Engineer: The starting design is an antibody Fv against endoribonuclease L-PSP from Pseudomonadota.

Target: MSQITRIGTTARWSDVVIHNGTLYVVEVPATLEADLQSQTREVLTSLTRLLEENGSGVDKIVMATIYLKEIGDIAAFNELWDAWLPAGTAPVRCCVQARLAHDDYKVEIQLTAAV

Starting design: VH: EVQLVQSGAEVKKPGESLKISCKGSGYTSTNVKFGWVRQMPGKGLEWMGDIVQLSLKIYYSEKFKVQVTISADKSISTAYLQWSSLKASDTAMYYCARGGPKEIYQYAYWGQGTLVTVSS VL: DIVMTQTPLSLSVTPGQPASISCRSSQSLVDSNGYTYLHWYLQKPGQSPQLLIYEASWRGEGVPDRFSGSGSGTDFTLKISRVEAEDVGVYYCMQSKRYPYTFGQGTKVEIK

Here is the predicted structure of the unmutated complex.
Amino acid sequence: MSQITRIGTTARWSDVVIHNGTLYVVEVPATLEADLQSQTREVLTSLTRLLEENGSGVDKIVMATIYLKEIGDIAAFNELWDAWLPAGTAPVRCCVQARLAHDDYKVEIQLTAAV
Amino acid sequence: EVQLVQSGAEVKKPGESLKISCKGSGYTSTNVKFGWVRQMPGKGLEWMGDIVQLSLKIYYSEKFKVQVTISADKSISTAYLQWSSLKASDTAMYYCARGGPKEIYQYAYWGQGTLVTVSS
Amino acid sequence: DIVMTQTPLSLSVTPGQPASISCRSSQSLVDSNGYTYLHWYLQKPGQSPQLLIYEASWRGEGVPDRFSGSGSGTDFTLKISRVEAEDVGVYYCMQSKRYPYTFGQGTKVEIK
Repeated sequence: MSQITRIGTTARWSDVVIHNGTLYVVEVPATLEADLQSQTREVLTSLTRLLEENGSGVDKIVMATIYLKEIGDIAAFNELWDAWLPAGTAPVRCCVQARLAHDDYKVEIQLTAAV
Repeated sequence: EVQLVQSGAEVKKPGESLKISCKGSGYTSTNVKFGWVRQMPGKGLEWMGDIVQLSLKIYYSEKFKVQVTISADKSISTAYLQWSSLKASDTAMYYCARGGPKEIYQYAYWGQGTLVTVSS
Repeated sequence: DIVMTQTPLSLSVTPGQPASISCRSSQSLVDSNGYTYLHWYLQKPGQSPQLLIYEASWRGEGVPDRFSGSGSGTDFTLKISRVEAEDVGVYYCMQSKRYPYTFGQGTKVEIK
């Protein structure tokens, strides 16, 4: 049975889970009073660090699911997203509007990545 | 396990400067906030402000905005609380606490406290 | 600022008896998703505060089930079904809905 590595585990979540060469991570913004662009930069910066510290990288993302509080923000989100990705490395991607767990989350990103 | 370790107790004179620290360990996500809480002798808890570890963005309680400086060094997961000129009224216990957005800023982790005593 | 008001400010309890602490906020602490930004902390003598209840009703890690939280909107209650000697200390409610975050005045619980 393959080992599951769990990092930063609480009673309700883990920061990172690794299983069968795949890294799973979800991130939300920390500065809830900030606008979408600021929240997105926080989330993408945190995801970069979590990926790299655990043997992965932005160029190794396989699948991304983006949840936006307001789908009308997708163009502003895409400007930051597109600039963040190395050329030729875009993952399969889903971007949808969702009611998020905190009213002030404007973005939440779920990734799977190769290790 | 998540731990917050604060710098040791300080005995100072009025007019001196001071910088106390809070170092976090036992977690990998840096998308968290460090909060500072004052407790004057025999009194309750007062929220002073917080700082986002990764972005270094700060929010101060208005009461403390001009009295202290909050800062952090994200490379060593350390937050700081600083006075340029201490007053006797700054004598208190100072706690740091960590909250993250996934924790909905419930301070689940607290440092041991730093006692600051300011007297001539 | 959201004002947090605790009652009573002091409570003497016979061991094994229940205790109840009220916390009232000047504004609703519930958002449109139903999430409640109200948390309870215990500060035992000589110790740092520790998380007891989060989101009004969820027990923190390792917290005994004799502690329970309830309430919605602006009125919240912490209950201890059977007070033990180790429960002595000061109990604080805190809101994290809006900056600045604010604490109640504290409720000192003693054994008589």

How does it sit?

Analyst: Every structure and binding outcome here is a computed prediction, not an assay result. Numbering is sequential along each chain, with H: and L: marking the binder's heavy and light chains and target residues left unprefixed.

CDR-H1 lies against Ile7, Asp15, Glu27 and the helix carrying Ser46 and Arg49. CDR-H2 meets that helix, Ala30 and Thr31, while CDR-H3 covers Trp13 and the Val28 to Ala30 loop. CDR-L1 holds the loop from Arg99 to Asp103.

Engineer: What does H:Asn31Asp + H:Lys102Asp do?

Analyst: Predicted affinity is far lower. H:Asn31 rests against Glu27 and hydrogen-bonds to the Val28 backbone, while H:Lys102 lies on Trp13 and bonds to the Val26 backbone. The variant has no reliable pose. Aspartate cannot donate such bonds and may be repelled by Glu27, but the edits' effects cannot be separated.

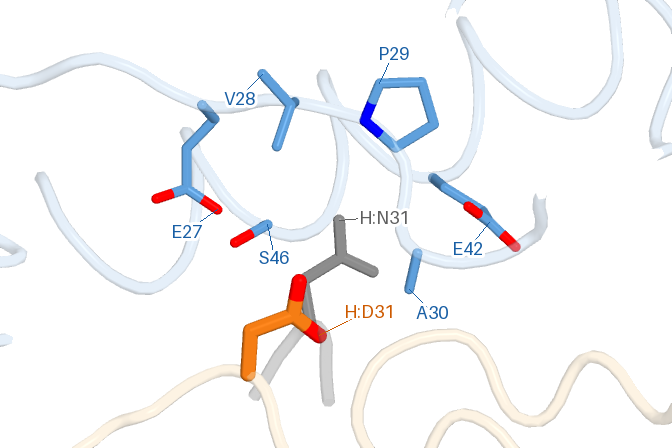
H:Asn31Asp is shown with the old side chain gray, the new one orange, and target residues including Glu27, Val28 and Ser46 blue. Only one of the repeated predictions is pictured each time, with dashes for its possible hydrogen bonds; the text counts only contacts that most of the models share.

Engineer: And H:Glu103Trp?

Analyst: It ranks worse. The glutamate lies against Trp13, and with tryptophan the binder cannot be placed with confidence. The large ring may not fit there.

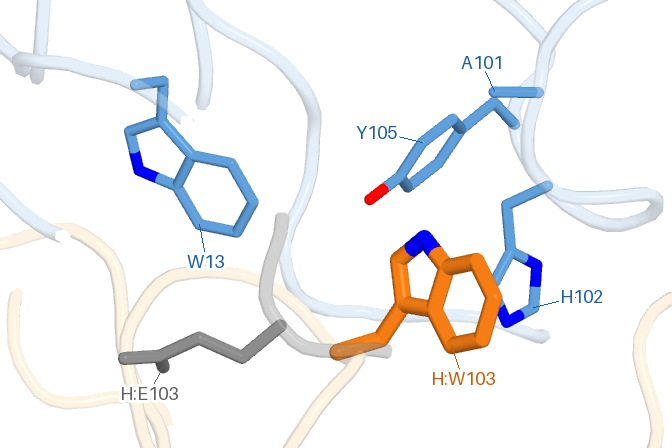
H:Glu103Trp is shown with Trp13, His102 and Tyr105.

Engineer: What about H:Leu54Tyr in CDR-H2?

Analyst: Predicted binding is reduced. Leucine sits on Thr45 and Ser46 of the helix. The new contacts are uncertain, but a longer, rigid side chain may be hard to accommodate against that surface.

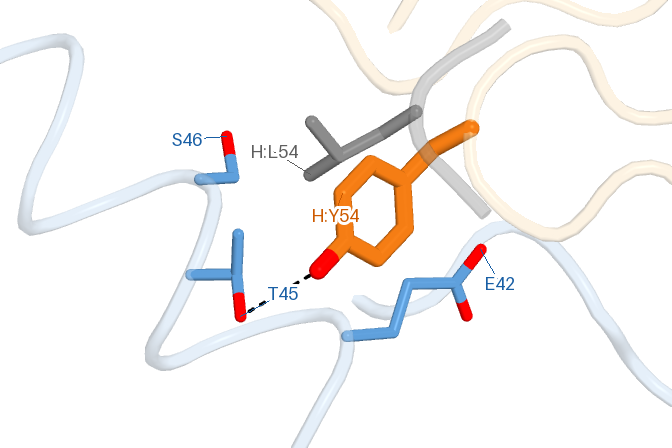
H:Leu54Tyr appears with Glu42, Thr45 and Ser46.

Engineer: How does L:Tyr37Arg fare?

Analyst: The calculation strongly disfavors it. This CDR-L1 tyrosine both leans on His102 and hydrogen-bonds to it. No dependable pose emerges with arginine, whose flexible, charged side chain probably replaces the ring and hydroxyl poorly.

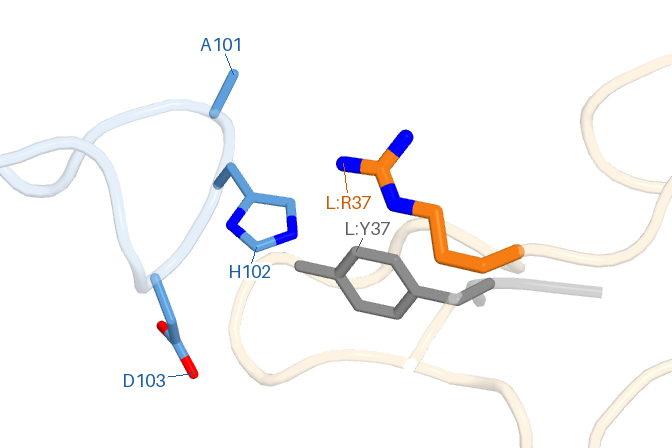
L:Tyr37Arg is drawn with Ala101, His102 and Asp103.

Engineer: What happens with H:Lys57Gly + L:Ser32Ile?

Analyst: Predicted affinity is lower. H:Lys57 contacts Thr31, and L:Ser32 bonds to Arg99 and Asp103 through both backbone and side chain. The variant's placement is unresolved. Glycine removes a packing side chain and isoleucine removes a hydroxyl, so either could be responsible.

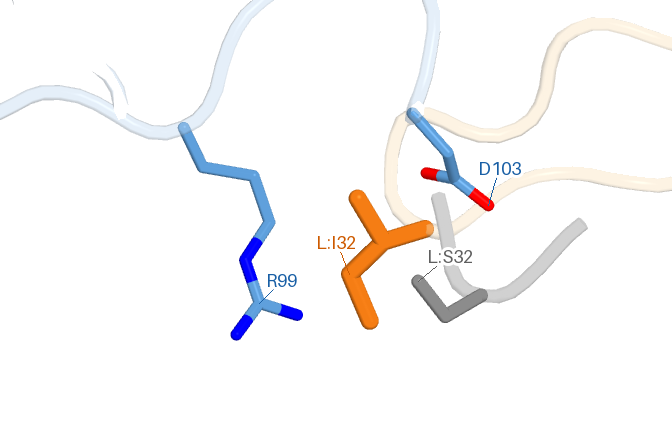
L:Ser32Ile is shown with Arg99 and Asp103.

Engineer: And H:Lys33Gln + H:Ser55Gln?

Analyst: The pair ranks worse. H:Lys33 only grazes Ala30, and H:Ser55 brushes Thr31 and Glu42. These faint contacts do not explain the result, and the variant offers no trustworthy pose.

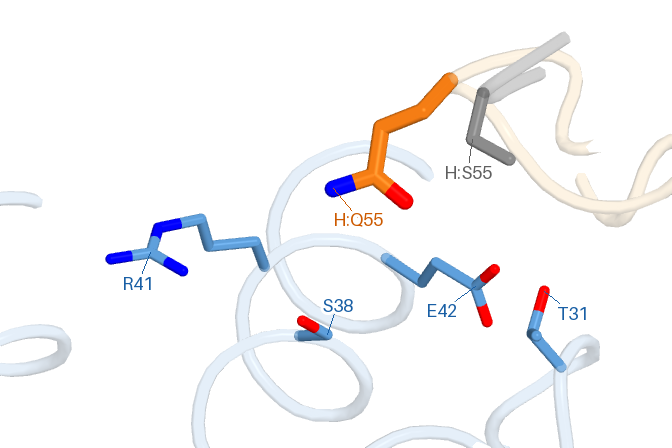
H:Ser55Gln is laid onto the earlier design's pose, with Thr31, Arg41 and Glu42.

Engineer: What does H:Glu103Arg + L:Tyr54Gly give?

Analyst: Predicted binding is reduced. H:Glu103 rests on Trp13, and the framework residue L:Tyr54 just reaches Arg12. The new arrangement is uncertain. Arginine might be repelled by Arg12, or glycine might leave the neighboring loops less supported.

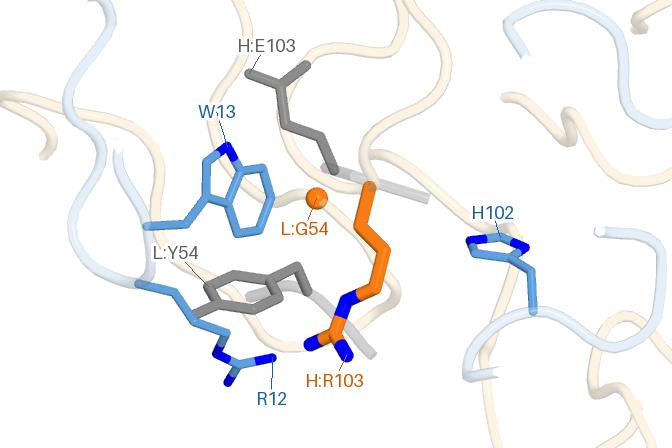
H:Glu103Arg + L:Tyr54Gly appears with Arg12, Trp13 and His102.

Engineer: How about H:Pro101Lys + L:Asn33Asp?

Analyst: It is disfavored by the calculation. H:Pro101 lies against Val28, Pro29 and Ala30, and its backbone bonds to Tyr105. L:Asn33 hydrogen-bonds to Arg99 and the Leu100 backbone. With no reliable pose and two sites altered, this trial cannot assign the loss.

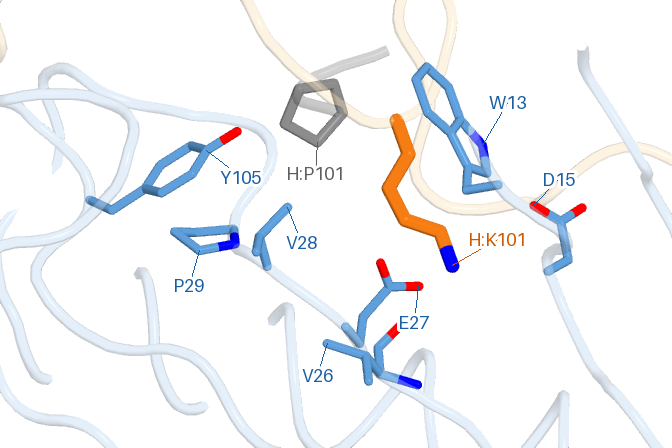
H:Pro101Lys is laid onto the earlier design's pose, with Asp15, Glu27, Val28 and Tyr105.

Engineer: And L:Asn33Tyr alone?

Analyst: Predicted affinity is lower. Tyrosine's contacts are unresolved, but it probably cannot reproduce the compact amide's bonds to Arg99 and Leu100. The starting design is still the working design.

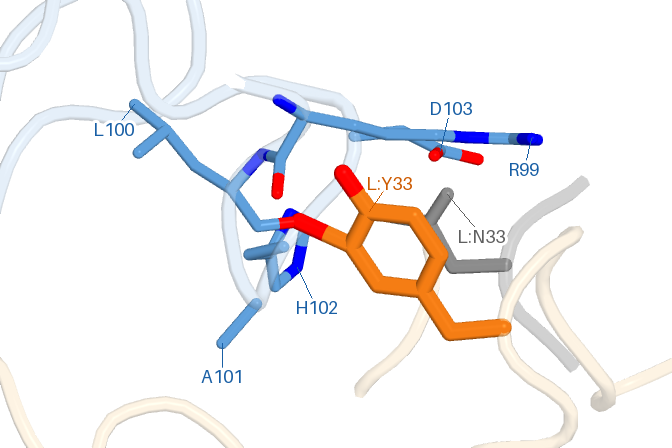
L:Asn33Tyr is drawn with the target loop from Arg99 to Asp103.

Engineer: What does L:Tyr35Arg do?

Analyst: Predicted binding is improved, and the edit enters the working design. The tyrosine hardly reaches Ala101, whereas arginine lies against it and hydrogen-bonds to its backbone, plausibly because a long donor suits an exposed carbonyl.

CDR-H3 also shifts. H:Pro101 trades Val28 for Trp13, the backbone bond to Tyr105 passes from H:Pro101 to H:Lys102, and H:Glu103 gains a salt bridge with Arg12. In CDR-H1, H:Asn31 loses contact with Ser46.

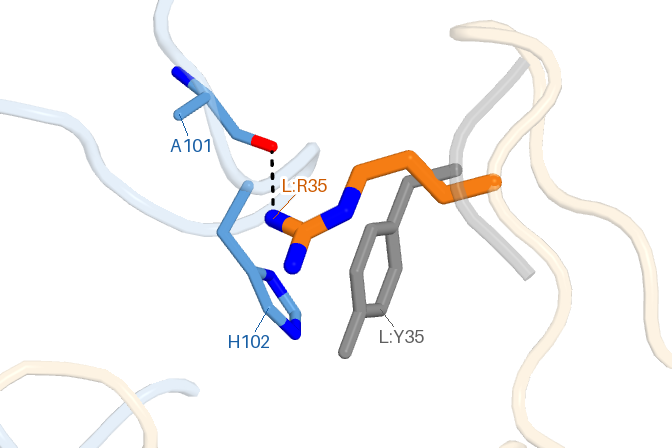
L:Tyr35Arg is shown with Ala101 and His102.

Engineer: On that background, what about H:Pro101Lys + L:Asn33Asp?

Analyst: It ranks far worse than the working design. H:Pro101 now sits against Trp13 and Asp15, while L:Asn33 retains its bonds to Arg99 and Leu100. With both replaced, the binder again has no convincing placement.

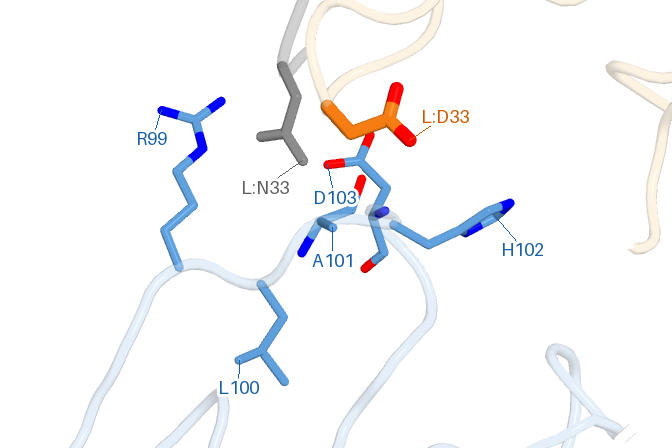
L:Asn33Asp is laid onto the earlier design's pose, with Arg99, Leu100 and Asp103.

Engineer: And H:Pro101Lys by itself?

Analyst: Predicted affinity is higher, so it is carried forward. Lysine keeps proline's contacts with Trp13 and Asp15 and forms salt bridges with Asp15 and Glu27. Pairing with those acids apparently outweighs two lost hydrogen bonds, from H:Thr30 to Arg49 and from H:Lys102 to the Val26 backbone.

The previous trial differs only by L:Asn33Asp, which identifies that edit as the damaging one there. Aspartate might seem a match for Arg99, but it cannot donate a bond to the Leu100 backbone and may be repelled by Asp103.

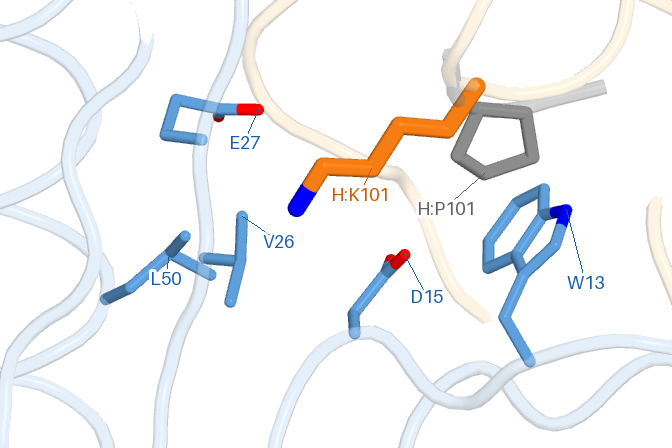
H:Pro101Lys appears with Trp13, Asp15 and Glu27.

Engineer: What comes of H:Thr30Leu + H:Lys57Tyr?

Analyst: The calculation favors it, and both edits join the working design. Leucine gives up threonine's hydrogen bond to Ser46 but stays against Arg49. Tyrosine keeps lysine's contact with Thr31 and extends to Glu33. H:Lys101 also gains a bond to the Val26 backbone. Broader packing may explain the gain, though neither edit can be credited alone.

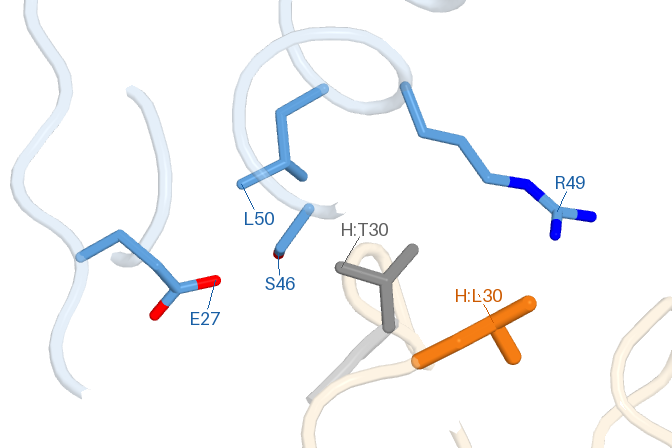
H:Thr30Leu is drawn with Ser46, Arg49 and Leu50.

Engineer: How does H:Val52Tyr + H:Lys102Asp fare?

Analyst: Predicted binding is greatly reduced. H:Val52 fits against Ala30 and Thr31, and H:Lys102 lies on Trp13 with its backbone bonded to Tyr105. The variant's pose is indeterminate. Tyrosine may crowd the loop, and aspartate lacks lysine's long aliphatic stem. Both trials containing H:Lys102Asp fall steeply, but neither isolates it.

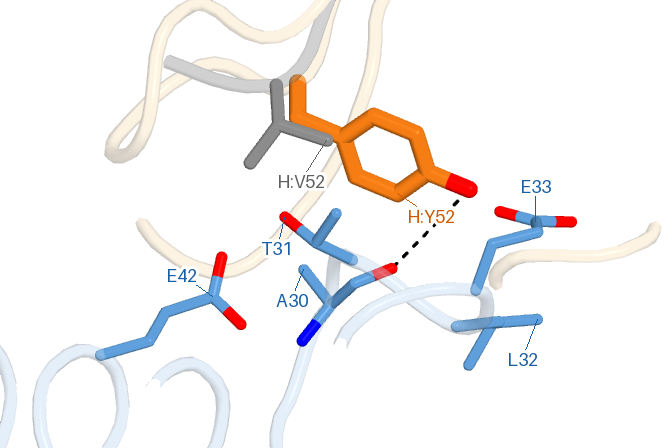
H:Val52Tyr is shown with Ala30, Thr31 and Glu42.

Engineer: What about H:Leu54Asp + L:Asp31Asn?

Analyst: Predicted affinity is much lower. H:Leu54 touches Ser46, and L:Asp31 sits against the like-charged Asp103. Removing that repulsion looks helpful on paper, but H:Asp54 may introduce another near Glu42. Without a credible pose, either edit could be the cause.

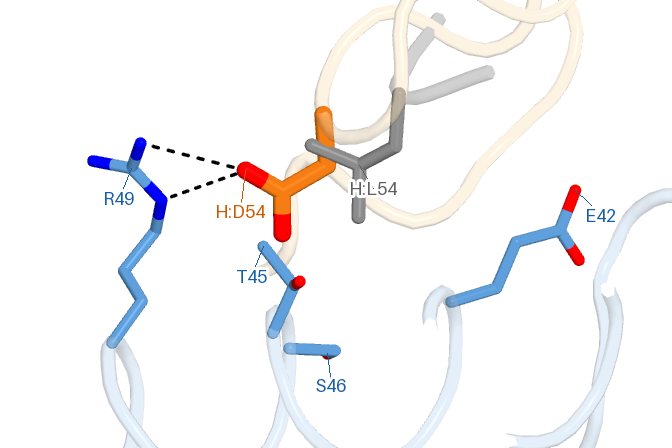
H:Leu54Asp appears with Glu42, Thr45, Ser46 and Arg49.

Engineer: And H:Leu54Asn + H:Gly100Arg?

Analyst: It ranks better and becomes the working design. Where leucine touches Ser46, asparagine lies against Glu42 and hydrogen-bonds to its backbone. H:Gly100 has no consistent target contact, and arginine only skims Thr10 and Trp13. H:Leu30 gains packing against Thr45 and Ser46, and H:Asn31 gains a bond to the Glu42 backbone. A small neutral donor may suit this helix better than tyrosine or aspartate, although the arginine's share is unknown.

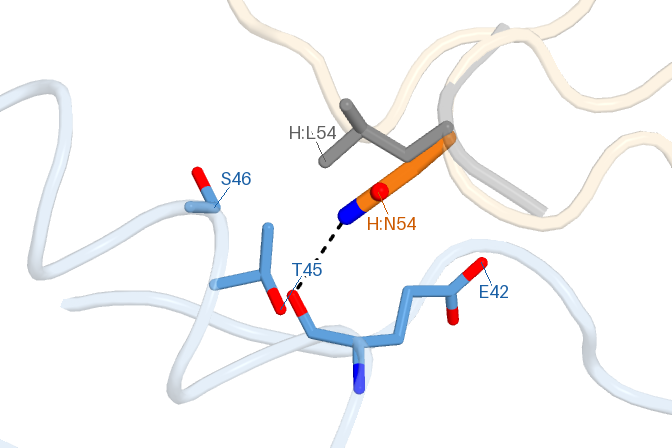
H:Leu54Asn is drawn with Glu42, Thr45 and Ser46.

Engineer: Which design is best overall?

Analyst: The one carrying H:Thr30Leu + H:Leu54Asn + H:Lys57Tyr + H:Gly100Arg + H:Pro101Lys + L:Tyr35Arg. It ranks far better than the start, and its interface is predicted with confidence.

Final design: VH: EVQLVQSGAEVKKPGESLKISCKGSGYTSLNVKFGWVRQMPGKGLEWMGDIVQNSLYIYYSEKFKVQVTISADKSISTAYLQWSSLKASDTAMYYCARGRKKEIYQYAYWGQGTLVTVSS VL: DIVMTQTPLSLSVTPGQPASISCRSSQSLVDSNGRTYLHWYLQKPGQSPQLLIYEASWRGEGVPDRFSGSGSGTDFTLKISRVEAEDVGVYYCMQSKRYPYTFGQGTKVEIK

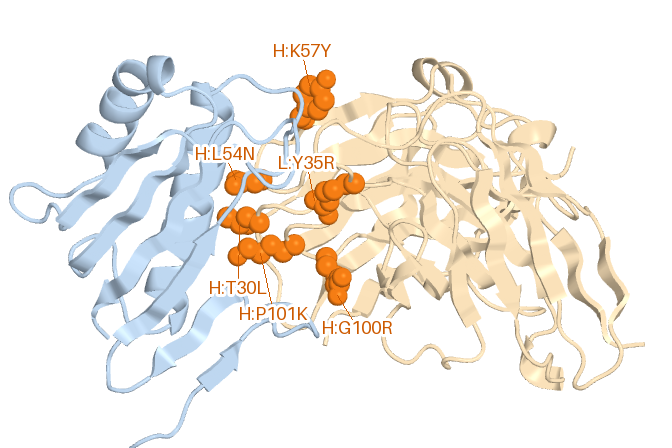
The whole final complex is shown with the target pale blue, the binder pale orange, and side chains that differ from the start as orange spheres.

Engineer: So what does this target want from a binder?

Analyst: The predictions favor positive charge at its acidic patch and hydrogen-bond donors along its exposed backbone. The clearest cases, each supported by a single edit, are H:Lys101 bridging Asp15 and Glu27, and L:Arg35 reaching the Ala101 backbone. H:Leu30 and H:Asn54 on the helix and H:Tyr57 over Thr31 and Glu33 are favored too, though only as members of pairs.

They also favor keeping the amide of L:Asn33 at Arg99 and Leu100, the ring of L:Tyr37 on His102, and the acid of H:Glu103 beside Arg12 and Trp13. Contacts and paired edits suggest keeping the small polar H:Asn31 and L:Ser32, the compact H:Val52 and the long H:Lys102.

They disfavor bulky aromatics at H:54, H:103 and L:33, and arginine at L:37. Every variant with a new aspartate ranks worse, although only L:Asn33Asp is isolated, so added negative charge is best avoided on a surface presenting Asp15, Glu27, Glu42 and Asp103.